How does an antibody hold a surface that is mostly polar, with charges of both signs? The site on this target, a fibronectin type-III domain-containing protein, sets an acidic loop (D64, G65, D66) beside strands bearing Q63, R90 and R94, with nonpolar patches at F68 and around P104, P106 and F107. Polar groups that give up water on binding generally need well-placed partners in return.

Target: MSGANSKSLAFTGVLLSCLETILSANTAPDIPVIDQAYSKLSNSITVEWRAVPGATNYMLTAQDGDSFVETIVKSSPGTVTGLKPATLYRITVRSINSGGKSQPSPFRKVKTGGLSKSYVKFCMLL

Starting antibody: VH: QVQLVQSGAEVKKPGASVKVSCKASGYTFTDSYVNWVRQAPGQGLEWIGWIDPNNGNTKYNEKFKGRVTMTRDTSISTAYMELSRLRSDDTAVYYCATLAKVGSSSGYYWGQGTLVTVSS VL: DIQMTQSPSSLSASVGDRVTITCKASQNYQGYTAWFQQKPGKAPKALIYSDNKLQSGVPSRFSGSGSGTDFTLTISSLQPEDFATYYCQQNFEGKWTFGQGTKLEIK

Predicted starting complex, target first:
């Protein structure tokens, strides 16, 4: 009776170790955390985050109500383009590997800039 | 005042198609997506998809992909949703809805609904 | 797959009561949350959009709160006209997902 219990416990430990290794190989990377997000231009937002171990790519999403824009980049920093000017976006980042995509990071709110005064001034002089 | 006015009730046989219209007013039609939602008798709300009136791009709930087509006519500020190969479980009230921007404020607005009955 | 679960599925309350309805997302999607009121035979009517913004024309007794996966609609002093079914909704990456609804009855 006691000998069977000792061998059963050792066998169970080996199986648990193998299962943990298999699950690790088939799981998405950790959720990123955005360090900074800002808009330099009226149509884009730049996002900075700390690298997530094991991630091969990142998906950046900028959302305004129903509309959204996605961009895949290899590393931080990343920039989402094609955005509306003077518009408040929710920005998230997901990490990606062969096991899938993480859930989105906590969002950051970033308002895109308005149209440049220099651009508007140039158009009016023509 | 934002308003979405839908076409009238329809009765269809299984296998037919139905096309529901949604005429928008009181906001810039091309600035906001038009969403379609249905509600079967005694049931909750089910999202079908959206169309971007500015460019005609669409996104459909996977449940309806292959059977639904959304279009729009910007000259009359009207969106359309067509559902083909109708089944009895497609009997529902179909709504258009939008998250419209008017000046500096926003809000959700719904059409009055269109009852589609599918029966043999 | 995105799911929104409302609680309770139904409740009864008296005029003047404070009522709360909760909505839980199956995952933390970081989407926009809205709340709708629907009376029998009528289209849904928006109460709250963008998590906590009051729709124009809606009485200030309605408020929305929450973040992450847990969201709440509050009616601070229930009125007879508030008898309805209430739906939460989340907009995540262009997809709308609705809760199953909460039927509110007035005693």
């Amino acid at each position: 009776m006691s000998g069977a219990n000792s061998k059963s416990l050792a066998f169970t430990g080996v199986l648990l170790s193998c299962l943990e290794t298999i699950l690790s190989a088939n799981t998405a990377p950790d959720i990123p955390v955005i360090d900074q997000a800002y808009s330099k231009l009226s149509n884009s937002i730049t996002v900075e985050w700390r690298a997530v171990p094991g991630a091969t790519n990142y998906m950046l999403t900028a959302q305004d109500g129903d509309s959204f824009v996605e961009t895949i980049v290899k590393s931080s920093p990343g920039t989402v383009t094609g955005l509306k000017p003077a518009t408040l976006y929710r920005i998230t980042v997901r990490s990606i590997n062969s096991g899938g995509k993480s859930q989105p990071s906590p969002f950051r709110k970033v308002k895109t800039g308005g149209l440049s005064k220099s651009y508007v001034k140039f158009c009016m002089l023509l | 005042q934002v308003q979405l006015v839908q076409s009238g009730a329809e009765v269809k046989k299984p296998g037919a198609s139905v096309k529901v219209s949604c005429k928008a007013s009181g906001y810039t039609f091309t600035d906001s997506y038009v969403n379609w939602v249905r509600q079967a008798p005694g049931q909750g709300l089910e999202w079908i998809g959206w169309i971007d009136p500015n460019n005609g791009n669409t996104k459909y709930n996977e449940k309806f992909k292959g059977r639904v087509t959304m279009t729009r006519d910007t000259s009359i500020s009207t969106a359309y949703m067509e559902l083909s190969r109708l089944r009895s479980d497609d009997t529902a009230v179909y709504y258009c809805a939008t998250l419209a921007k008017v000046g500096s404020s926003s809000g959700y607005y719904w059409g009055q609904g269109t009852l589609v009955t599918v029966s043999s | 797959d995105i799911q929104m679960t409302q609680s309770p599925s139904s409740l009864s309350a008296s005029v003047g009561d404070r009522v709360t309805i909760t909505c839980k997302a199956s995952q933390n999607y970081q989407g926009y949350t809205a709340w709708f009121q629907q009376k029998p035979g009528k289209a849904p009517k928006a109460l709250i959009y963008s998590d906590n913004k009051l729709q124009s024309g809606v009485p200030s007794r309605f408020s929305g709160s929450g973040s992450g996966t847990d969201f709440t609609l509050t009616i601070s002093s229930l009125q007879p006209e508030d008898f309805a079914t209430y739906y939460c909704q989340q907009n995540f990456e262009g997809k709308w997902t609705f809760g199953q609804g909460t039927k509110l009855e007035i005693k």

H: and L: mark the antibody's heavy and light chains, each numbered sequentially, and residues without a prefix are the target's. Every structure and binding outcome here comes from computation, not experiment. Each mutant carries one change and is compared with the incumbent, the best design so far, which is initially the starting antibody.

What does H:V102T do in CDR-H3? It gives a predicted loss. The valine has no steady contact with the target, and the mutant cannot be placed with confidence. Trading a methyl for a hydroxyl may disturb the loop, but the contacts offer no explanation.

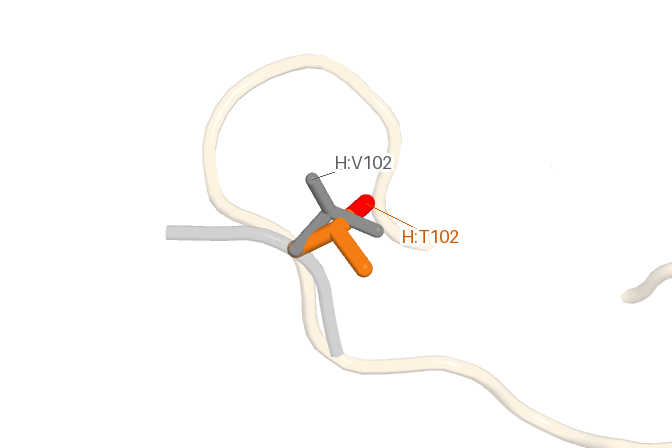
H:V102T overlaid on the incumbent's pose, old side chain gray and new orange; target residues, blue in these close-ups, are too distant to appear. The close-ups each come from a single predicted structure, whose polar contacts are dashed; only those that persist from model to model count as bonds in the text.

How does L:Q30H fare in CDR-L1? The modelled interface deteriorates sharply. Glutamine lies against T92, S105, P106 and F107 and hydrogen-bonds to the F107 backbone, whereas histidine yields no reliable pose. A rigid ring probably cannot match both the reach and the bonding geometry of the flexible amide.

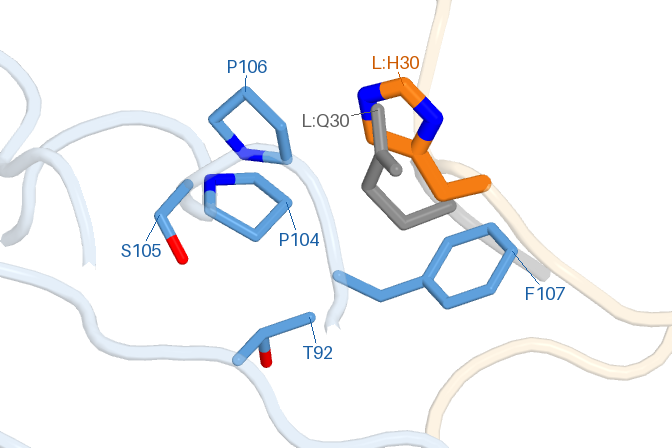
L:Q30H with target residues T92, P104, S105, P106 and F107.

What about H:Y33M in CDR-H1? It is predicted to be tolerated, without displacing the incumbent. Tyrosine rests on D66 and S67, while methionine only grazes D66. Since so little follows from losing it, the ring's packing seems a minor contribution.

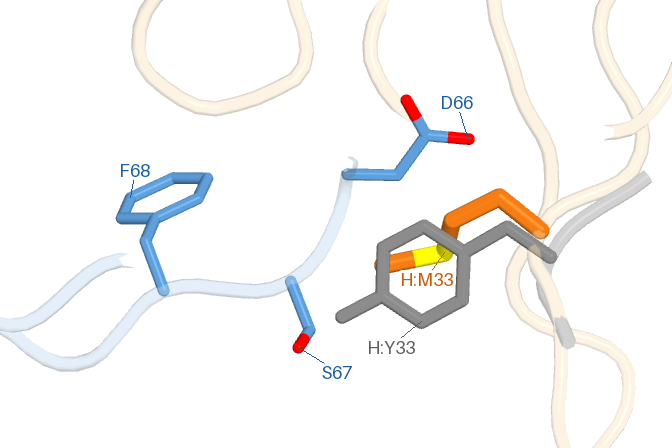
H:Y33M with target residues D66, S67 and F68.

What happens with L:E93D in CDR-L3? A large loss is predicted. Glutamate forms a salt bridge with R94, packs against T61 and F68 and hydrogen-bonds through its backbone to Q63, though it also sits near the like-charged E70. Aspartate leaves the binding mode uncertain. It keeps the charge but is one methylene shorter, which suggests that reach matters here.

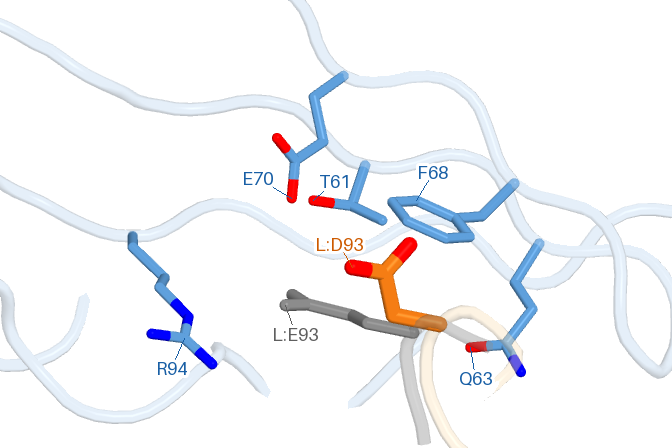
L:E93D overlaid on the incumbent's pose, with target residues T61, Q63, F68, E70 and R94.

And L:G94F, next door? This mutant is predicted to bind more weakly. Glycine only brushes Q63, D66 and F68, and phenylalanine adds packing on F68 and E70. However, L:Y32 and L:E93 lose their hydrogen bonds to Q63, and L:N91 no longer packs on D66. The ring appears to make its own contacts by displacing more useful ones.

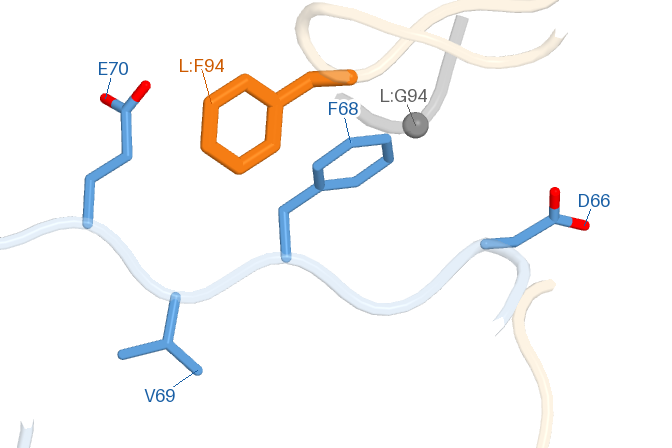
L:G94F with target residues D66, F68, V69 and E70.

What follows from L:D51S in CDR-L2? It is expected to reduce affinity greatly. Aspartate forms a salt bridge with R90, and with serine no dependable complex emerges. A neutral hydroxyl is presumably a poor substitute for a carboxylate opposite arginine.

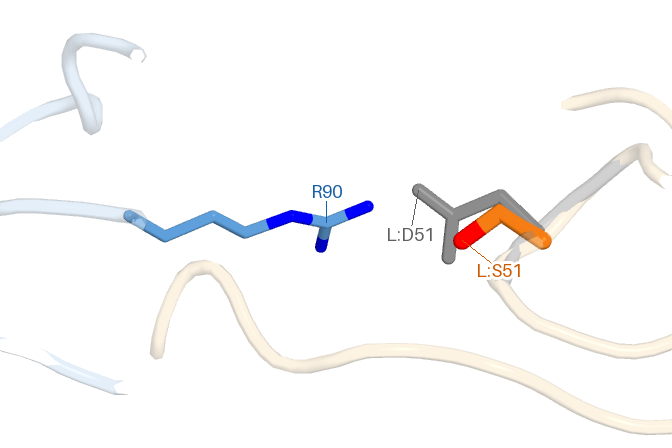
L:D51S overlaid on the incumbent's pose, with target residue R90.

Back in CDR-L3, how does L:G94D compare? It is predicted to be severely damaging. The glycine's light touch on the target gives way to an unresolved pose. A carboxylate near D66 may be repelled, but since phenylalanine also fares poorly, the simpler inference is that this position needs glycine's small size or backbone freedom.

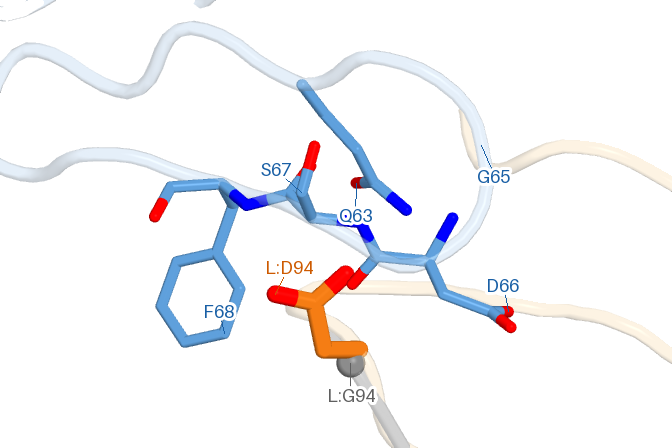
L:G94D overlaid on the incumbent's pose, with target residues Q63, G65, D66, S67 and F68.

What does L:D51P bring to CDR-L2? The result is a large predicted loss, with no trustworthy placement of the antibody. Like serine, proline removes the charge that pairs with R90, and it may also strain the backbone of this short loop.

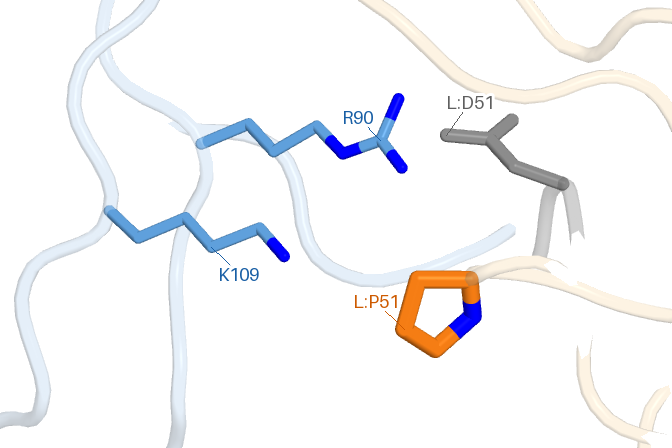
L:D51P overlaid on the incumbent's pose, with target residues R90 and K109.

How does CDR-L1 respond to L:Y29F? Predicted binding is essentially unchanged, so the incumbent stays. Tyrosine makes glancing contact with P104, and phenylalanine settles against Q103. The hydroxyl seems dispensable at this edge of the site.

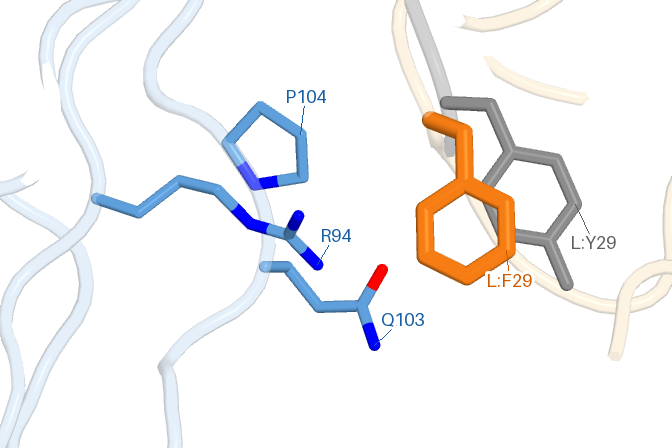
L:Y29F with target residues R94, Q103 and P104.

What of the same exchange further along the loop, L:Y32F? It too is predicted to be tolerated, and is not kept. Tyrosine hydrogen-bonds to the Q63 backbone and lies against Q63, D64, G65 and R90. Phenylalanine retains only the packing on Q63 and R90, and the salt bridge from H:K101 to D64 also disappears. This suggests that the ring matters more than either polar link.

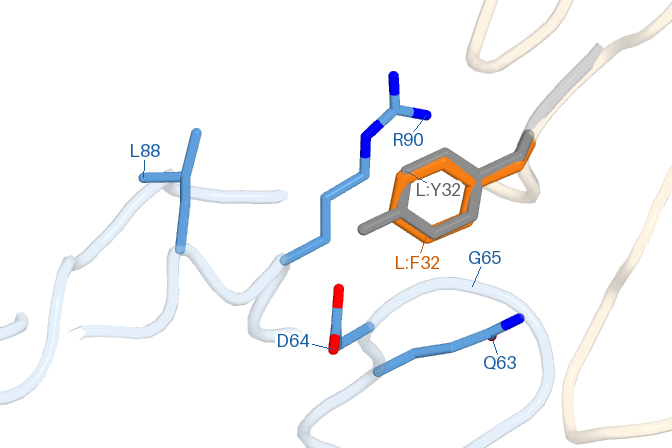
L:Y32F with target residues Q63, D64, G65, L88 and R90.

What is the effect of its neighbor, L:G31Q? The modelled interface deteriorates badly. Glycine hydrogen-bonds to R90 through its backbone, and the glutamine mutant finds no convincing pose. So close an approach may leave no room for a side chain, or may require a backbone shape that glycine adopts most easily.

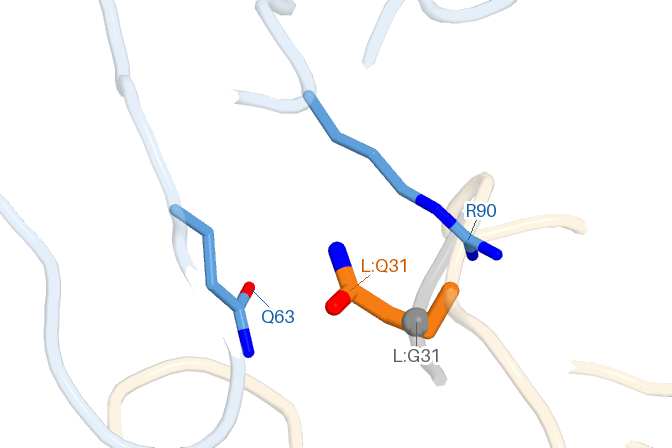
L:G31Q overlaid on the incumbent's pose, with target residues Q63 and R90.

How does H:D52N fare in CDR-H2? It gives a predicted gain and becomes the incumbent. Neither residue touches the target steadily, and elsewhere L:N91 loses its packing on D66, so the contacts do not account for the result. Removing a negative charge might ease longer-range repulsion from the target's acidic loop.

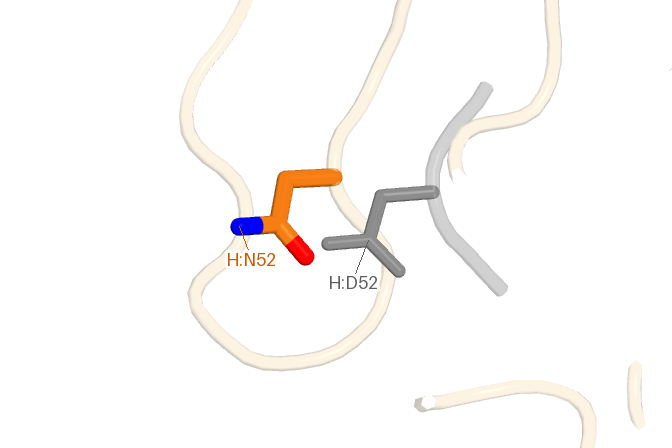
H:D52N, with no target residue near enough to draw.

With H:D52N carried forward, what does L:Y29W do in CDR-L1? It is expected to reduce affinity. In this incumbent the tyrosine packs on P104, which tryptophan scarcely reaches, and a new hydrogen bond from L:E93 to T61 does not compensate. As phenylalanine is tolerated, the larger double ring is probably the awkward feature.

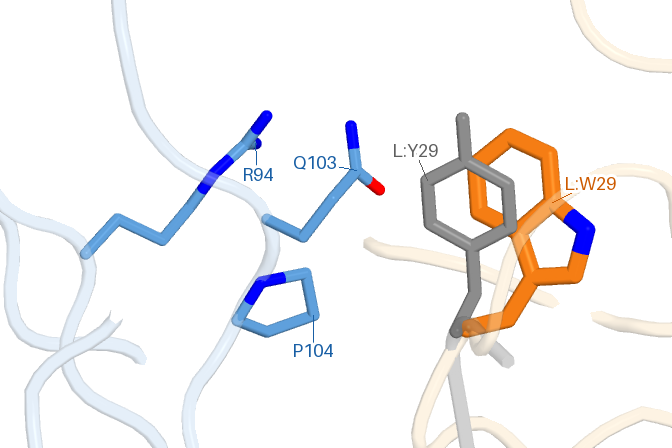
L:Y29W with target residues R94, Q103 and P104.

What comes of L:T33I, at the end of CDR-L1? The modelled interface improves greatly, and this mutant, which retains H:D52N, becomes the incumbent. Neither threonine nor isoleucine makes steady contact with the target. Elsewhere, L:F92 gains packing on T92, while H:N35 loses its hydrogen bond to D66. The effect looks indirect: the more hydrophobic side chain may settle the light-chain loops, though the contacts cannot establish that.

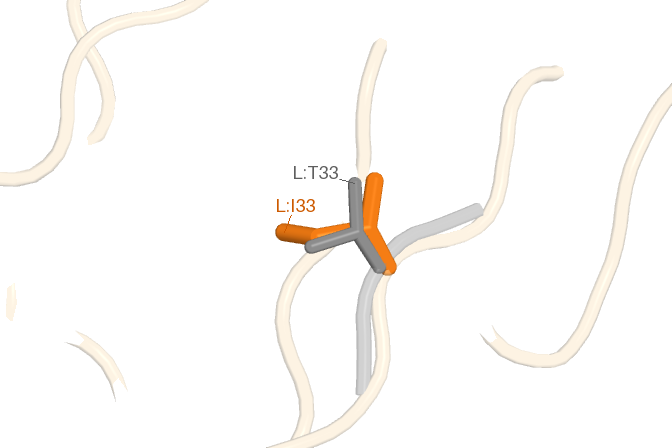
L:T33I, with no target residue near enough to draw.

On this background, how does L:Y32P behave? It is predicted to bind far more weakly. The tyrosine's contacts with Q63, D64, G65 and R90 are replaced by no well-defined pose. Unlike phenylalanine, proline removes the aromatic ring and restricts the backbone, and either could be responsible.

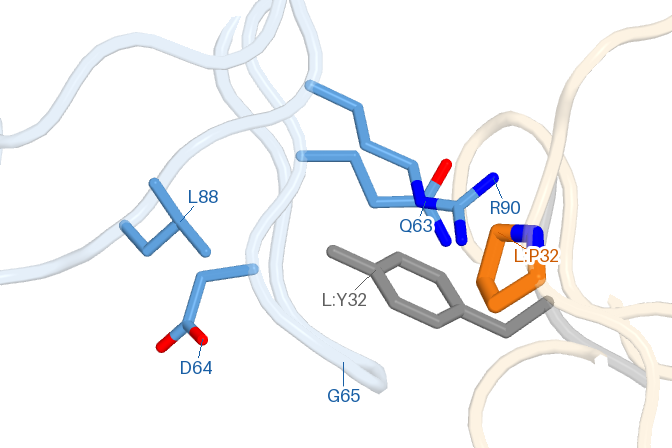
L:Y32P with target residues Q63, D64, G65, L88 and R90.

What does L:D51G do in CDR-L2? It is predicted to be highly damaging. The salt bridge to R90 goes, and glycine makes no lasting contact. L:Q30 gains a backbone hydrogen bond to R90 but leaves T92 and P104, and L:Q27 loses its bond to Q103. Serine, proline and glycine all lack the negative charge, making its loss the likeliest common cause.

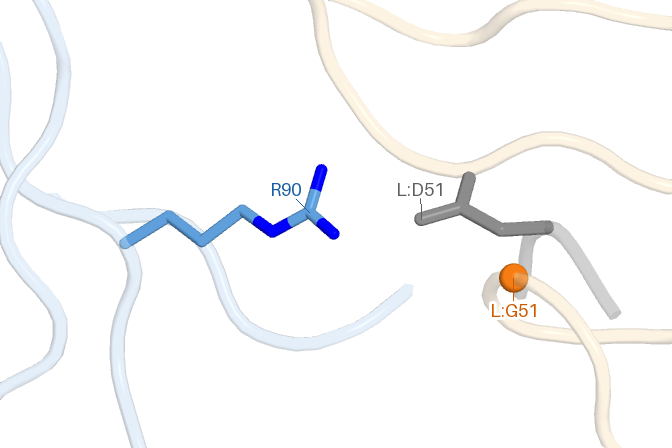
L:D51G with target residue R90.

And H:L99V, in CDR-H3? The outcome is a large predicted loss. Leucine covers G65 and D66, but valine reaches only D66. H:Y33 moves from D66 and S67 onto F68, and L:Q27 loses its bond to Q103, while H:K59 gains a salt bridge to E70 and the L:S50 backbone bonds to D66. The shorter, beta-branched side chain seems to let the antibody shift into a less favorable fit despite these new links.

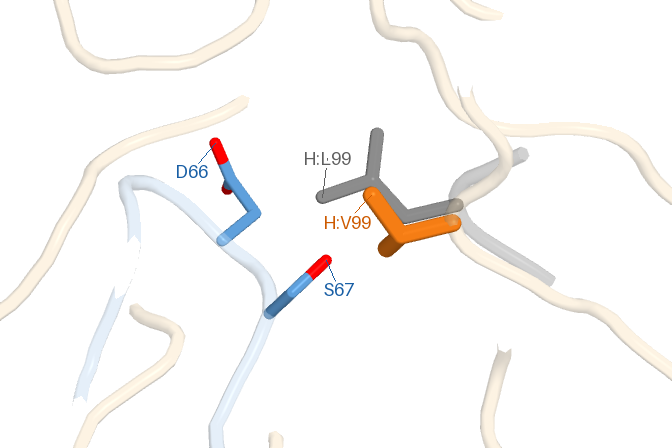
H:L99V with target residues D66 and S67, the incumbent overlaid on the mutant's pose.

Which design comes out best? The one carrying H:D52N and L:T33I is predicted to bind far more tightly than the starting antibody, and its interface is modelled with confidence, although neither changed residue steadily touches the target.

Its sequence: VH: QVQLVQSGAEVKKPGASVKVSCKASGYTFTDSYVNWVRQAPGQGLEWIGWINPNNGNTKYNEKFKGRVTMTRDTSISTAYMELSRLRSDDTAVYYCATLAKVGSSSGYYWGQGTLVTVSS VL: DIQMTQSPSSLSASVGDRVTITCKASQNYQGYIAWFQQKPGKAPKALIYSDNKLQSGVPSRFSGSGSGTDFTLTISSLQPEDFATYYCQQNFEGKWTFGQGTKLEIK

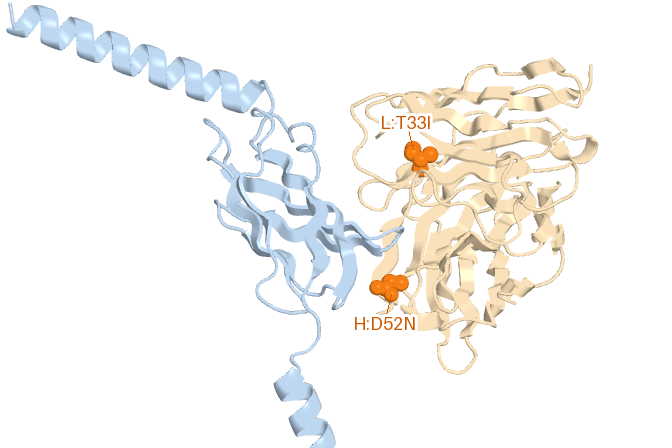
The final complex, target pale blue and antibody pale orange, with the side chains from H:D52N and L:T33I as orange spheres.

So what does this target want from a binder? The predictions favor an acid opposite each of its arginines R90 and R94: aspartate at L:51 and the longer glutamate at L:93. They favor glutamine at L:30 against T92 and the P104 to F107 loop, an aromatic ring at L:32 over Q63 and R90, and leucine at H:99 over G65 and D66. In the final model, L:N91, L:W96 and H:Y108 also hydrogen-bond to D66, and H:W50 rests on F68, though no mutant tests these positions.

Away from direct contact, the predictions prefer asparagine at H:52, isoleucine at L:33 and valine at H:102. They allow methionine at H:33 and phenylalanine at L:29 or L:32. They argue against replacing the glycines at L:31 and L:94, shortening L:E93 or H:L99, removing the charge at L:51, and placing tryptophan at L:29, histidine at L:30 or proline at L:32. Above all, they favor preserving the fit of the existing contacts over adding new ones that disturb it.